User: What surface of the target does this minibinder cover? The target is a bacterial Immunity protein 45 domain-containing protein, possibly just one domain of it.

Target sequence: MKLIDLNKNIERGAILRCKGKYPYEDYVDFMVIEQQKQYSLLVASGYKAGLTFVHLPQESIPKDNEGYAIDIEWLKLNWNKWGYIDCPIDEVHIIYKDPPNHFYDS

Starting binder: MNEYEKLLELRKGSKRAVRYIKMFAELAEEAAELAKGNPAGEDKLRRIREKFVKAARDPKKIAKMLDYIPEARNLITELKAQ

Predicted structure:
Amino acid sequence: MKLIDLNKNIERGAILRCKGKYPYEDYVDFMVIEQQKQYSLLVASGYKAGLTFVHLPQESIPKDNEGYAIDIEWLKLNWNKWGYIDCPIDEVHIIYKDPPNHFYDS
Amino acid sequence: MNEYEKLLELRKGSKRAVRYIKMFAELAEEAAELAKGNPAGEDKLRRIREKFVKAARDPKKIAKMLDYIPEARNLITELKAQ
């Protein structure tokens, strides 16, 4: 699903898949992680996996939310400044996995 | 001509470099305003800026230029949290 088509806030653990340019591979994934009541993007793919990409500012958290989501409208408006500058927002995909109906394999 | 205008002229043949210089200049201006009266913040901005400018003069260091953009963003986040 394209990020620009998403109409809900982005929860911790979601992955933003971007078309990459050097020094990243052909694609680069950023996982939304929580650090100290704020959110960061962590590189989750390729050679640089495990490195923190950016610490998002407090404004990225919805005012009416207890801080476990990124405001989708804020992110859309601020992607050029706060996101991965080499991937336009209309090329960003969210990989949002719903919990399976079978929470545990049996 | 300020430092960033000189860099833009030097690197005008690279769209990536121009995009990074423009973004870094914007971030550095915001960080400088936020760091007023904060010697530690001003010093951290100065060090990040020096690294960016050095990388920006070298076409082989485009990946380093990119690395310093998040460092400037992270400084802004840190200063806003104070």
């Amino acid at each position: 699903m394209k990020l620009i088509d998403l109409n809900k806030n982005i929860e911790r653990g979601a992955i933003l898949r971007c078309k990459g340019k050097y020094p990243y591979e052909d694609y680069v994934d950023f996982m939304v992680i929580e650090q100290q009541k704020q959110y960061s993007l962590l590189v989750a793919s390729g050679y640089k996996a495990g490195l923190t990409f950016v610490h998002l500012p407090q404004e990225s958290i919805p005012k009416d939310n207890e801080g476990y989501a990124i405001d989708i409208e804020w992110l859309k408006l601020n992607w050029n400044k706060w996101g991965y500058i080499d991937c336009p927002i209309d090329e960003v995909h969210i990989i949002y996995k719903d919990p399976p109906n079978h929470f545990y394999d049996s | 001509m300020n430092e960033y205008e000189k860099l833009l002229e030097l690197r005008k043949g690279s769209k990536r470099a121009v995009r990074y210089i423009k973004m870094f200049a914007e971030l550095a201006e915001e960080a400088a305003e936020l760091a007023k009266g904060n010697p530690a913040g001003e010093d951290k901005l100065r060090r990040i800026r020096e690294k960016f400018v050095k990388a920006a003069r070298d076409p082989k260091k485009i990946a380093k230029m990119l690395d310093y953009i998040p460092e400037a963003r992270n400084l802004i986040t840190e200063l806003k949290a104070q």

Reply: It covers the target's K21 to P23 loop, the strand from F53 to H55, nearby E59, and the stretch from K81 to D86, using its own helices 2 and 4. Every structure and outcome here is computed rather than measured, so real binding may differ.

User: The first step changes the binder's L to A at position 8. What happens?

Reply: L8, in helix 1, has no lasting contact with the target. The variant is inferior by the score, so the start remains the running best. Alanine makes no lasting contact either, and the interface does not explain the drop.

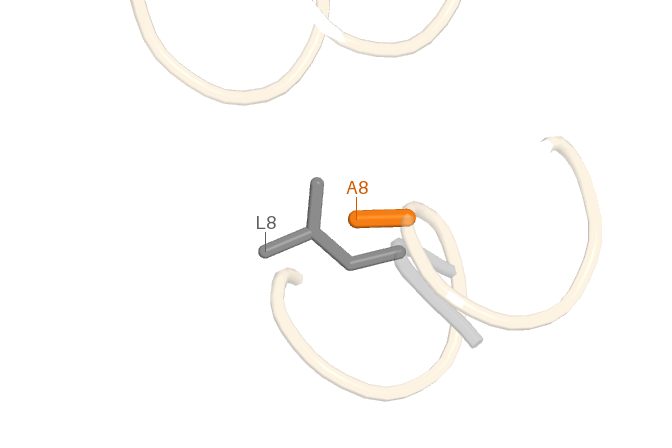
L to A at position 8, with the old side chain gray and the new one orange; target residues, blue in close-ups, are too distant to appear here. Here and below, any dashes link polar atoms that lie close in one sampled model; the description keeps to bonds found in a majority of the models.

User: What about E to Y at position 26?

Reply: E26, in helix 2, only grazes the target's K81. Computed binding goes up, and Y26 joins the running best. The tyrosine rests against K81, probably because its ring offers a broad surface to the hydrocarbon part of the lysine.

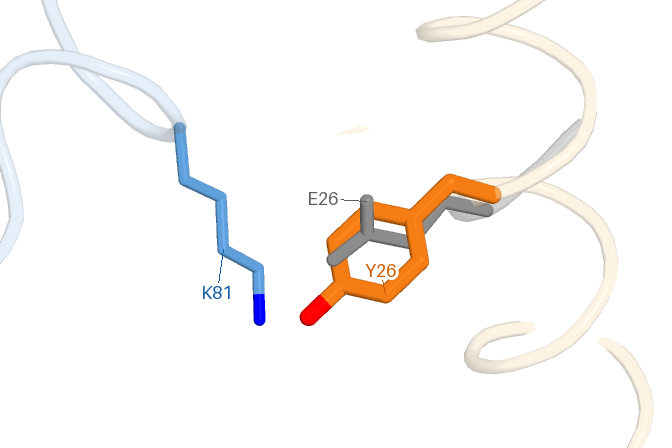
E to Y at position 26, beside target K81.

User: With Y26 in place, how does E to W at position 30 fare?

Reply: E30, a turn further along helix 2, forms a salt bridge with target K81. The change is predicted to impair binding severely and is discarded. No reliable binding arrangement emerges. Losing the charge pair is a plausible cause, though tryptophan's bulk may contribute.

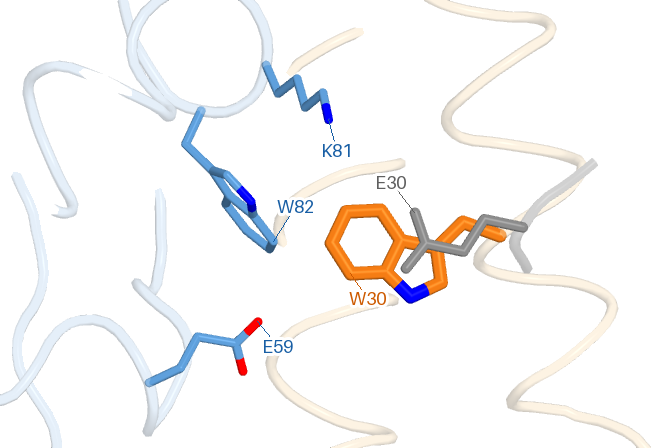
E to W at position 30, with target E59, K81 and W82.

User: And L to R at position 66?

Reply: L66, in helix 4, lightly brushes the target's P23, Y24, Y84, I85 and D86. The predicted effect is strongly negative, so leucine stays. The binder can no longer be placed with confidence. Despite D86, these surroundings are largely nonpolar and may accommodate a long, charged side chain poorly.

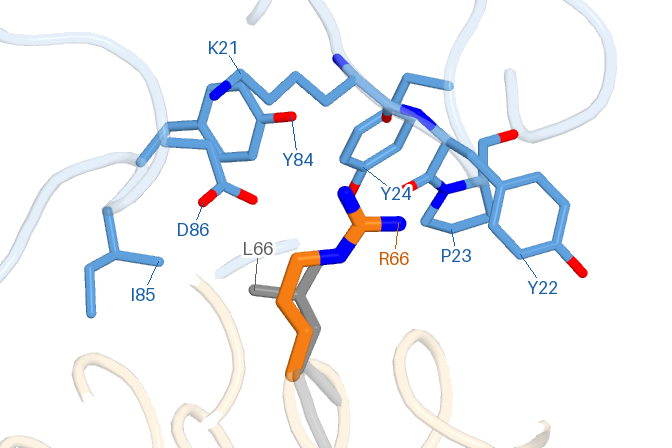
L to R at position 66, overlaid on the earlier pose near target P23, Y24, Y84, I85 and D86.

User: What does R to K at position 73 do?

Reply: R73, in helix 4, lies against target V54 and W82 and hydrogen-bonds to the backbone of K81, W82 and G83. The variant is far superior by the score and becomes the running best, carrying Y26 and K73.

Lysine keeps the packing and the bonds to K81 and G83, but not the bond to W82. Elsewhere, binder L66 gains contact with target P23, and binder T77 with target P57. The compact ammonium group may fit among the backbone carbonyls better than arginine's broad tip, letting the helix settle more closely.

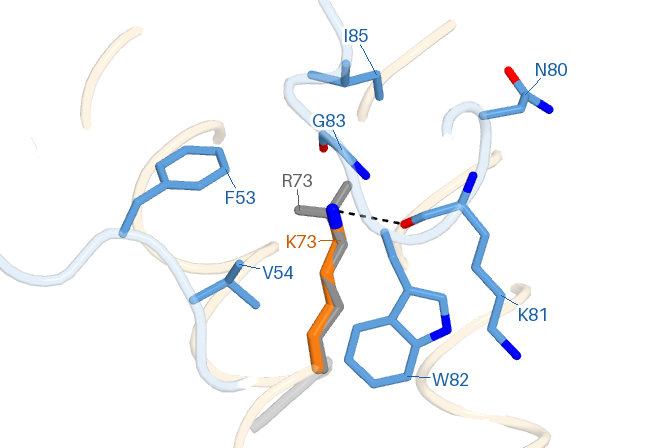
R to K at position 73, with target V54, K81, W82 and G83.

User: From that design, what follows from L to R at position 27?

Reply: L27, in helix 2, leans on target K81. Computed binding goes down sharply, and the change is dropped. The variant's placement is uncertain. A likely reason is that arginine replaces a nonpolar neighbor of that lysine with a repelling positive charge.

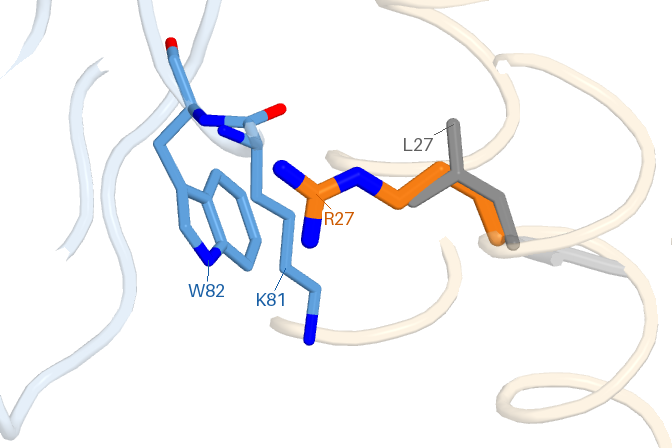
L to R at position 27, overlaid on the earlier pose beside target K81 and W82.

User: How about K to Q at position 73?

Reply: K73 touches target V54 and W82 and donates hydrogen bonds to the backbone of K81 and G83. Glutamine is predicted to destabilize the complex greatly, so lysine remains. There is no dependable structure to inspect. Glutamine can donate hydrogen bonds but is shorter and neutral, which suggests that reach, charge or both matter here.

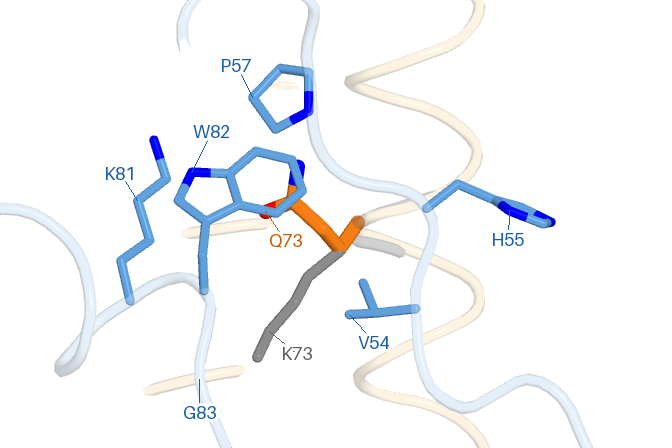
K to Q at position 73, overlaid on the earlier pose with target V54, K81, W82 and G83.

User: What is the result of R to W at position 19?

Reply: R19, in helix 2, contacts target I85 and forms a salt bridge with D86, while lying near the like charge of K21. The variant is far inferior by the score and is set aside.

Tryptophan finds no lasting partner, and the binder shifts, losing the contacts of its L66 with target P23 and its T77 with target P57. The salt bridge probably helps hold the binder in position, outweighing any repulsion from K21.

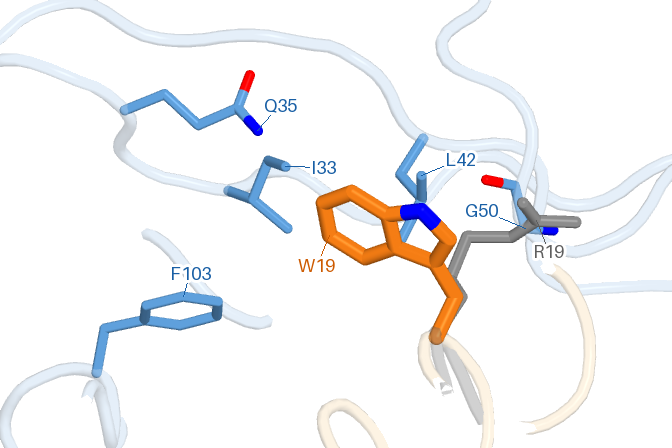
R to W at position 19, with the old binder overlaid on the new pose and target I33, Q35, L42, G50 and F103 drawn.

User: And A to M at position 63?

Reply: A63, in helix 4, sits against the target's Y22 and P23. The predicted effect is large and negative, so alanine is kept. Methionine touches P23 but loses Y22. The helix seems to approach this loop closely enough that a small side chain fits better.

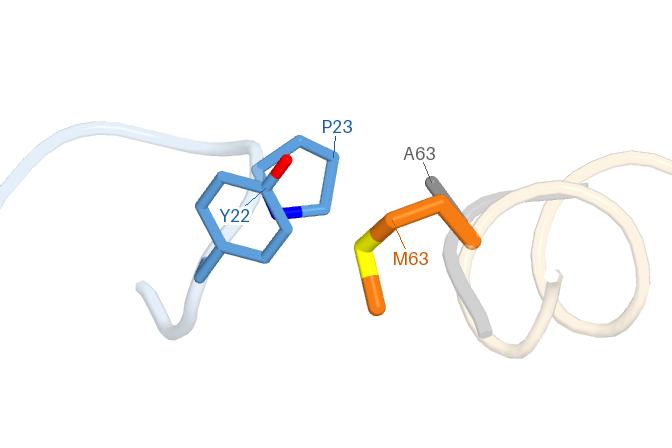
A to M at position 63, against target Y22 and P23.

User: What happens with I to W at position 76?

Reply: I76, in helix 4, makes a nonpolar contact with target W82. Computed binding goes down steeply, leaving the running best as it is. The prediction yields no trustworthy arrangement. Tryptophan is also hydrophobic, but its rigid double ring may be too large for the space beside W82.

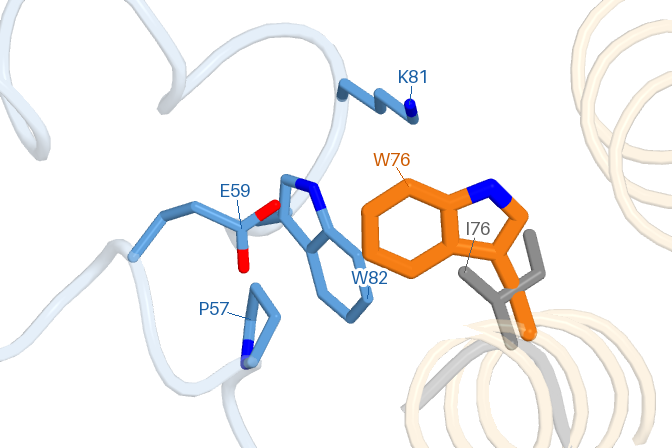
I to W at position 76, overlaid on the earlier pose near target P57, E59, K81 and W82.

User: How does K to G at position 73 compare?

Reply: The lysine reaches along target V54 and W82 to the backbone of K81 and G83. By the score, glycine is much inferior, and it is not adopted. The binding position becomes uncertain. Glycine has no side chain to make those contacts, and its flexibility may also weaken helix 4.

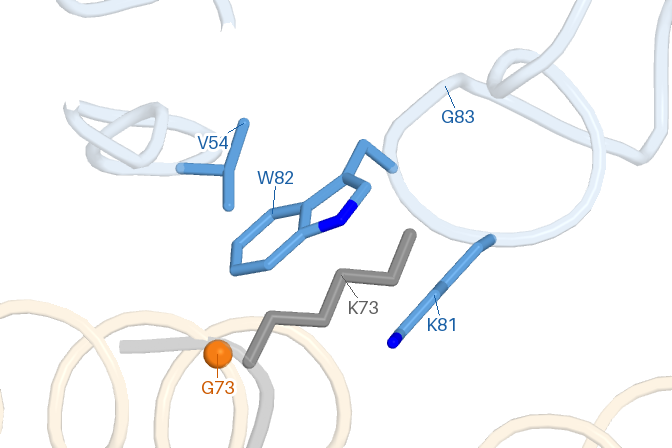
K to G at position 73, with target V54, K81, W82 and G83.

User: What about K to R at position 80?

Reply: K80, near the end of helix 4, forms a salt bridge with target E59. Arginine is predicted to impair binding greatly, so K80 stays.

The salt bridge survives, but arginine comes close to the positive charge of target K81, and binder T77 loses contact with target P57. Repulsion and looser packing could both contribute. Even a swap that preserves charge can move that charge toward a different neighbor.

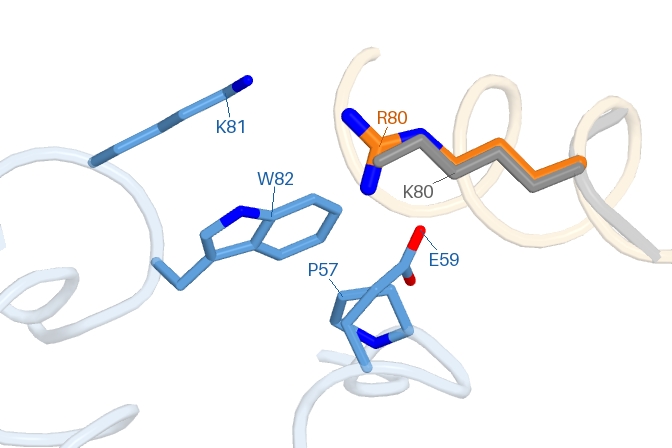
K to R at position 80, with target P57, E59, K81 and W82.

User: What does Y to I at position 20 bring?

Reply: Y20, in helix 2, lies over target I85 and D86 and hydrogen-bonds to D86. The change is predicted to destabilize the complex substantially and is not carried forward.

Isoleucine merely brushes I85. Binder R19 also loses its packing with target I85, and binder L66 with target P23. Tyrosine's reach and hydroxyl group, both absent from isoleucine, probably support this part of the interface.

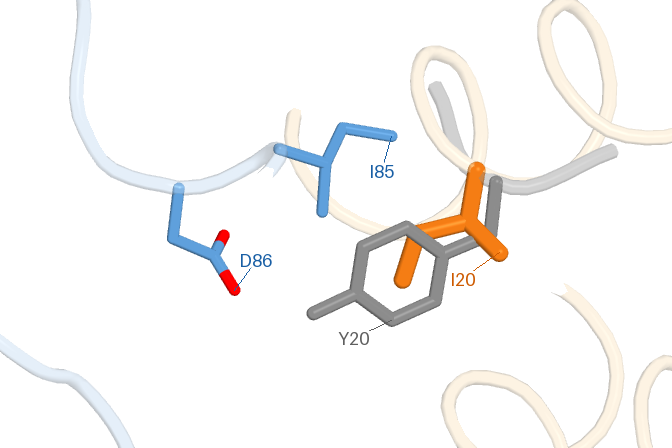
Y to I at position 20, beside target I85 and D86.

User: And K to Y at position 73?

Reply: K73 still pairs its packing against target V54 and W82 with bonds to the K81 and G83 backbone. With tyrosine, computed binding goes far down, and the running best keeps lysine. No convincing placement is found. A stiff, neutral ring presumably cannot approach the carbonyls as a flexible, charged chain does.

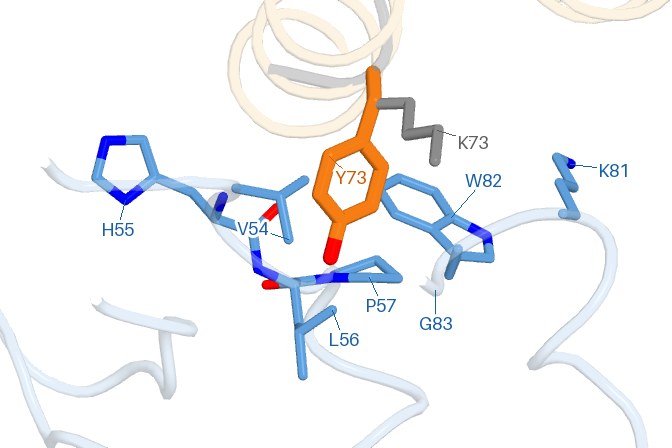
K to Y at position 73, overlaid on the earlier pose with target V54, H55, K81, W82 and G83.

User: How does M to W at position 23 turn out?

Reply: In the running best, M23 of helix 2 rests on target I85. The predicted effect is heavily negative, so methionine is retained. The modelled complex is too uncertain to give new contacts. Methionine can bend to fit a narrow space, whereas tryptophan may push the surfaces apart.

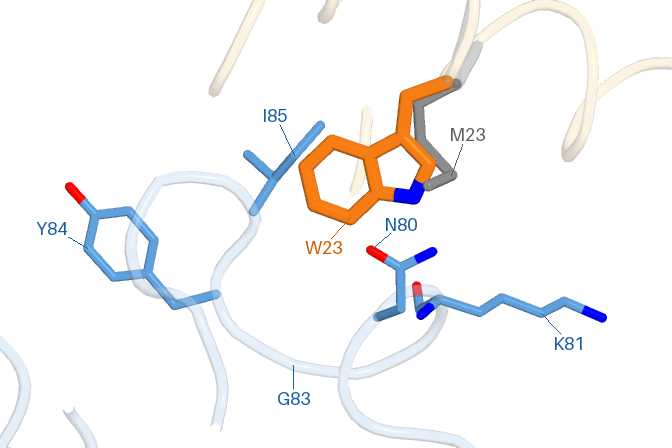
M to W at position 23, overlaid on the earlier pose near target N80, K81, G83, Y84 and I85.

User: What comes of P to N at position 70?

Reply: P70, in helix 4, contacts F53 on the target's strand. The change is predicted to improve binding, and N70 joins Y26 and K73 in the running best.

Asparagine keeps the F53 contact and adds a hydrogen bond to that residue's backbone. Binder T77 gains contact with target L56, while binder R19 loses its packing with target I85, and binder L66 with target P23. The new bond plausibly explains the gain, though removing a proline may also relax the helix.

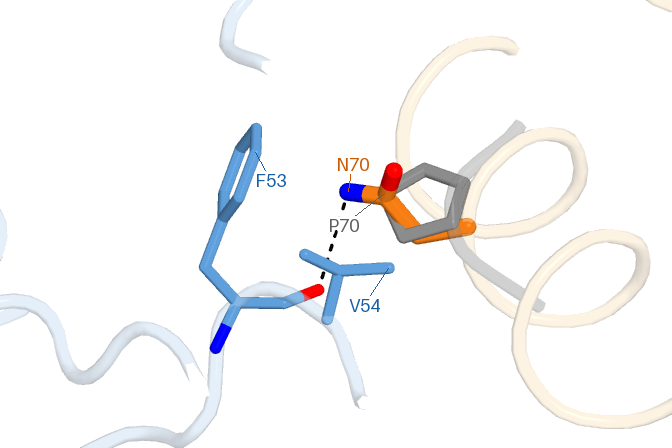
P to N at position 70, with target F53 and V54.

User: On that background, what about T to P at position 77?

Reply: T77, in helix 4, hydrogen-bonds to the backbone of target H55 and nestles against H55, L56 and P57. Proline is far inferior by the score, so threonine stays.

The proline only skims target W82. Binder I76 loses its contact with that residue, and binder M23 its contact with target K81. Proline lacks threonine's hydroxyl and tends to distort helices, which may explain why the losses spread.

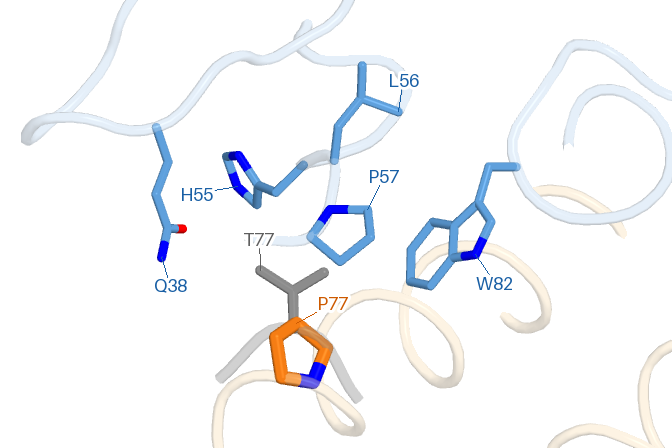
T to P at position 77, with target Q38, H55, L56, P57 and W82.

User: Which design is best overall?

Reply: It combines E to Y at position 26, P to N at position 70 and R to K at position 73. It is far superior to the start by the score, and its interface is predicted with confidence.

Final binder: MNEYEKLLELRKGSKRAVRYIKMFAYLAEEAAELAKGNPAGEDKLRRIREKFVKAARDPKKIAKMLDYINEAKNLITELKAQ

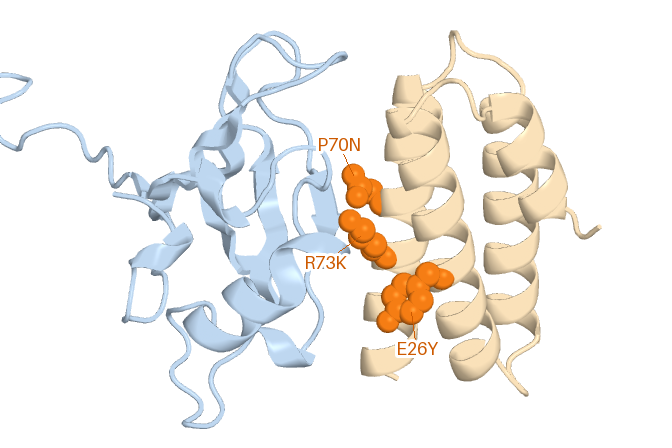
The whole final complex, with the target pale blue, the binder pale orange and the side chains that differ from the start as orange spheres.

User: What does this target want from a binder?

Reply: On binder helix 4, the predictions favor side chains that bond to the target's backbone: N70 to F53, T77 to H55, and K73 to K81 and G83. At position 73, lysine is well ahead of arginine, glutamine, glycine and tyrosine. Binder N74 also bonds to target H55, though no step tests it. Around these, the preference is for small A63, nonpolar L66 and I76, and K80 facing target E59.

On helix 2, they favor Y26, L27 and acidic E30 around target K81, flexible M23 against I85, and R19 and Y20 engaging D86.

They disfavor tryptophan at binder positions 19, 23, 30 and 76, arginine at 27, 66 and 80, methionine at 63, isoleucine at 20 and proline at 77. Even alanine at position 8, away from the interface, carries a predicted cost. The favored changes keep existing packing partners while refining the fit or adding a backbone hydrogen bond.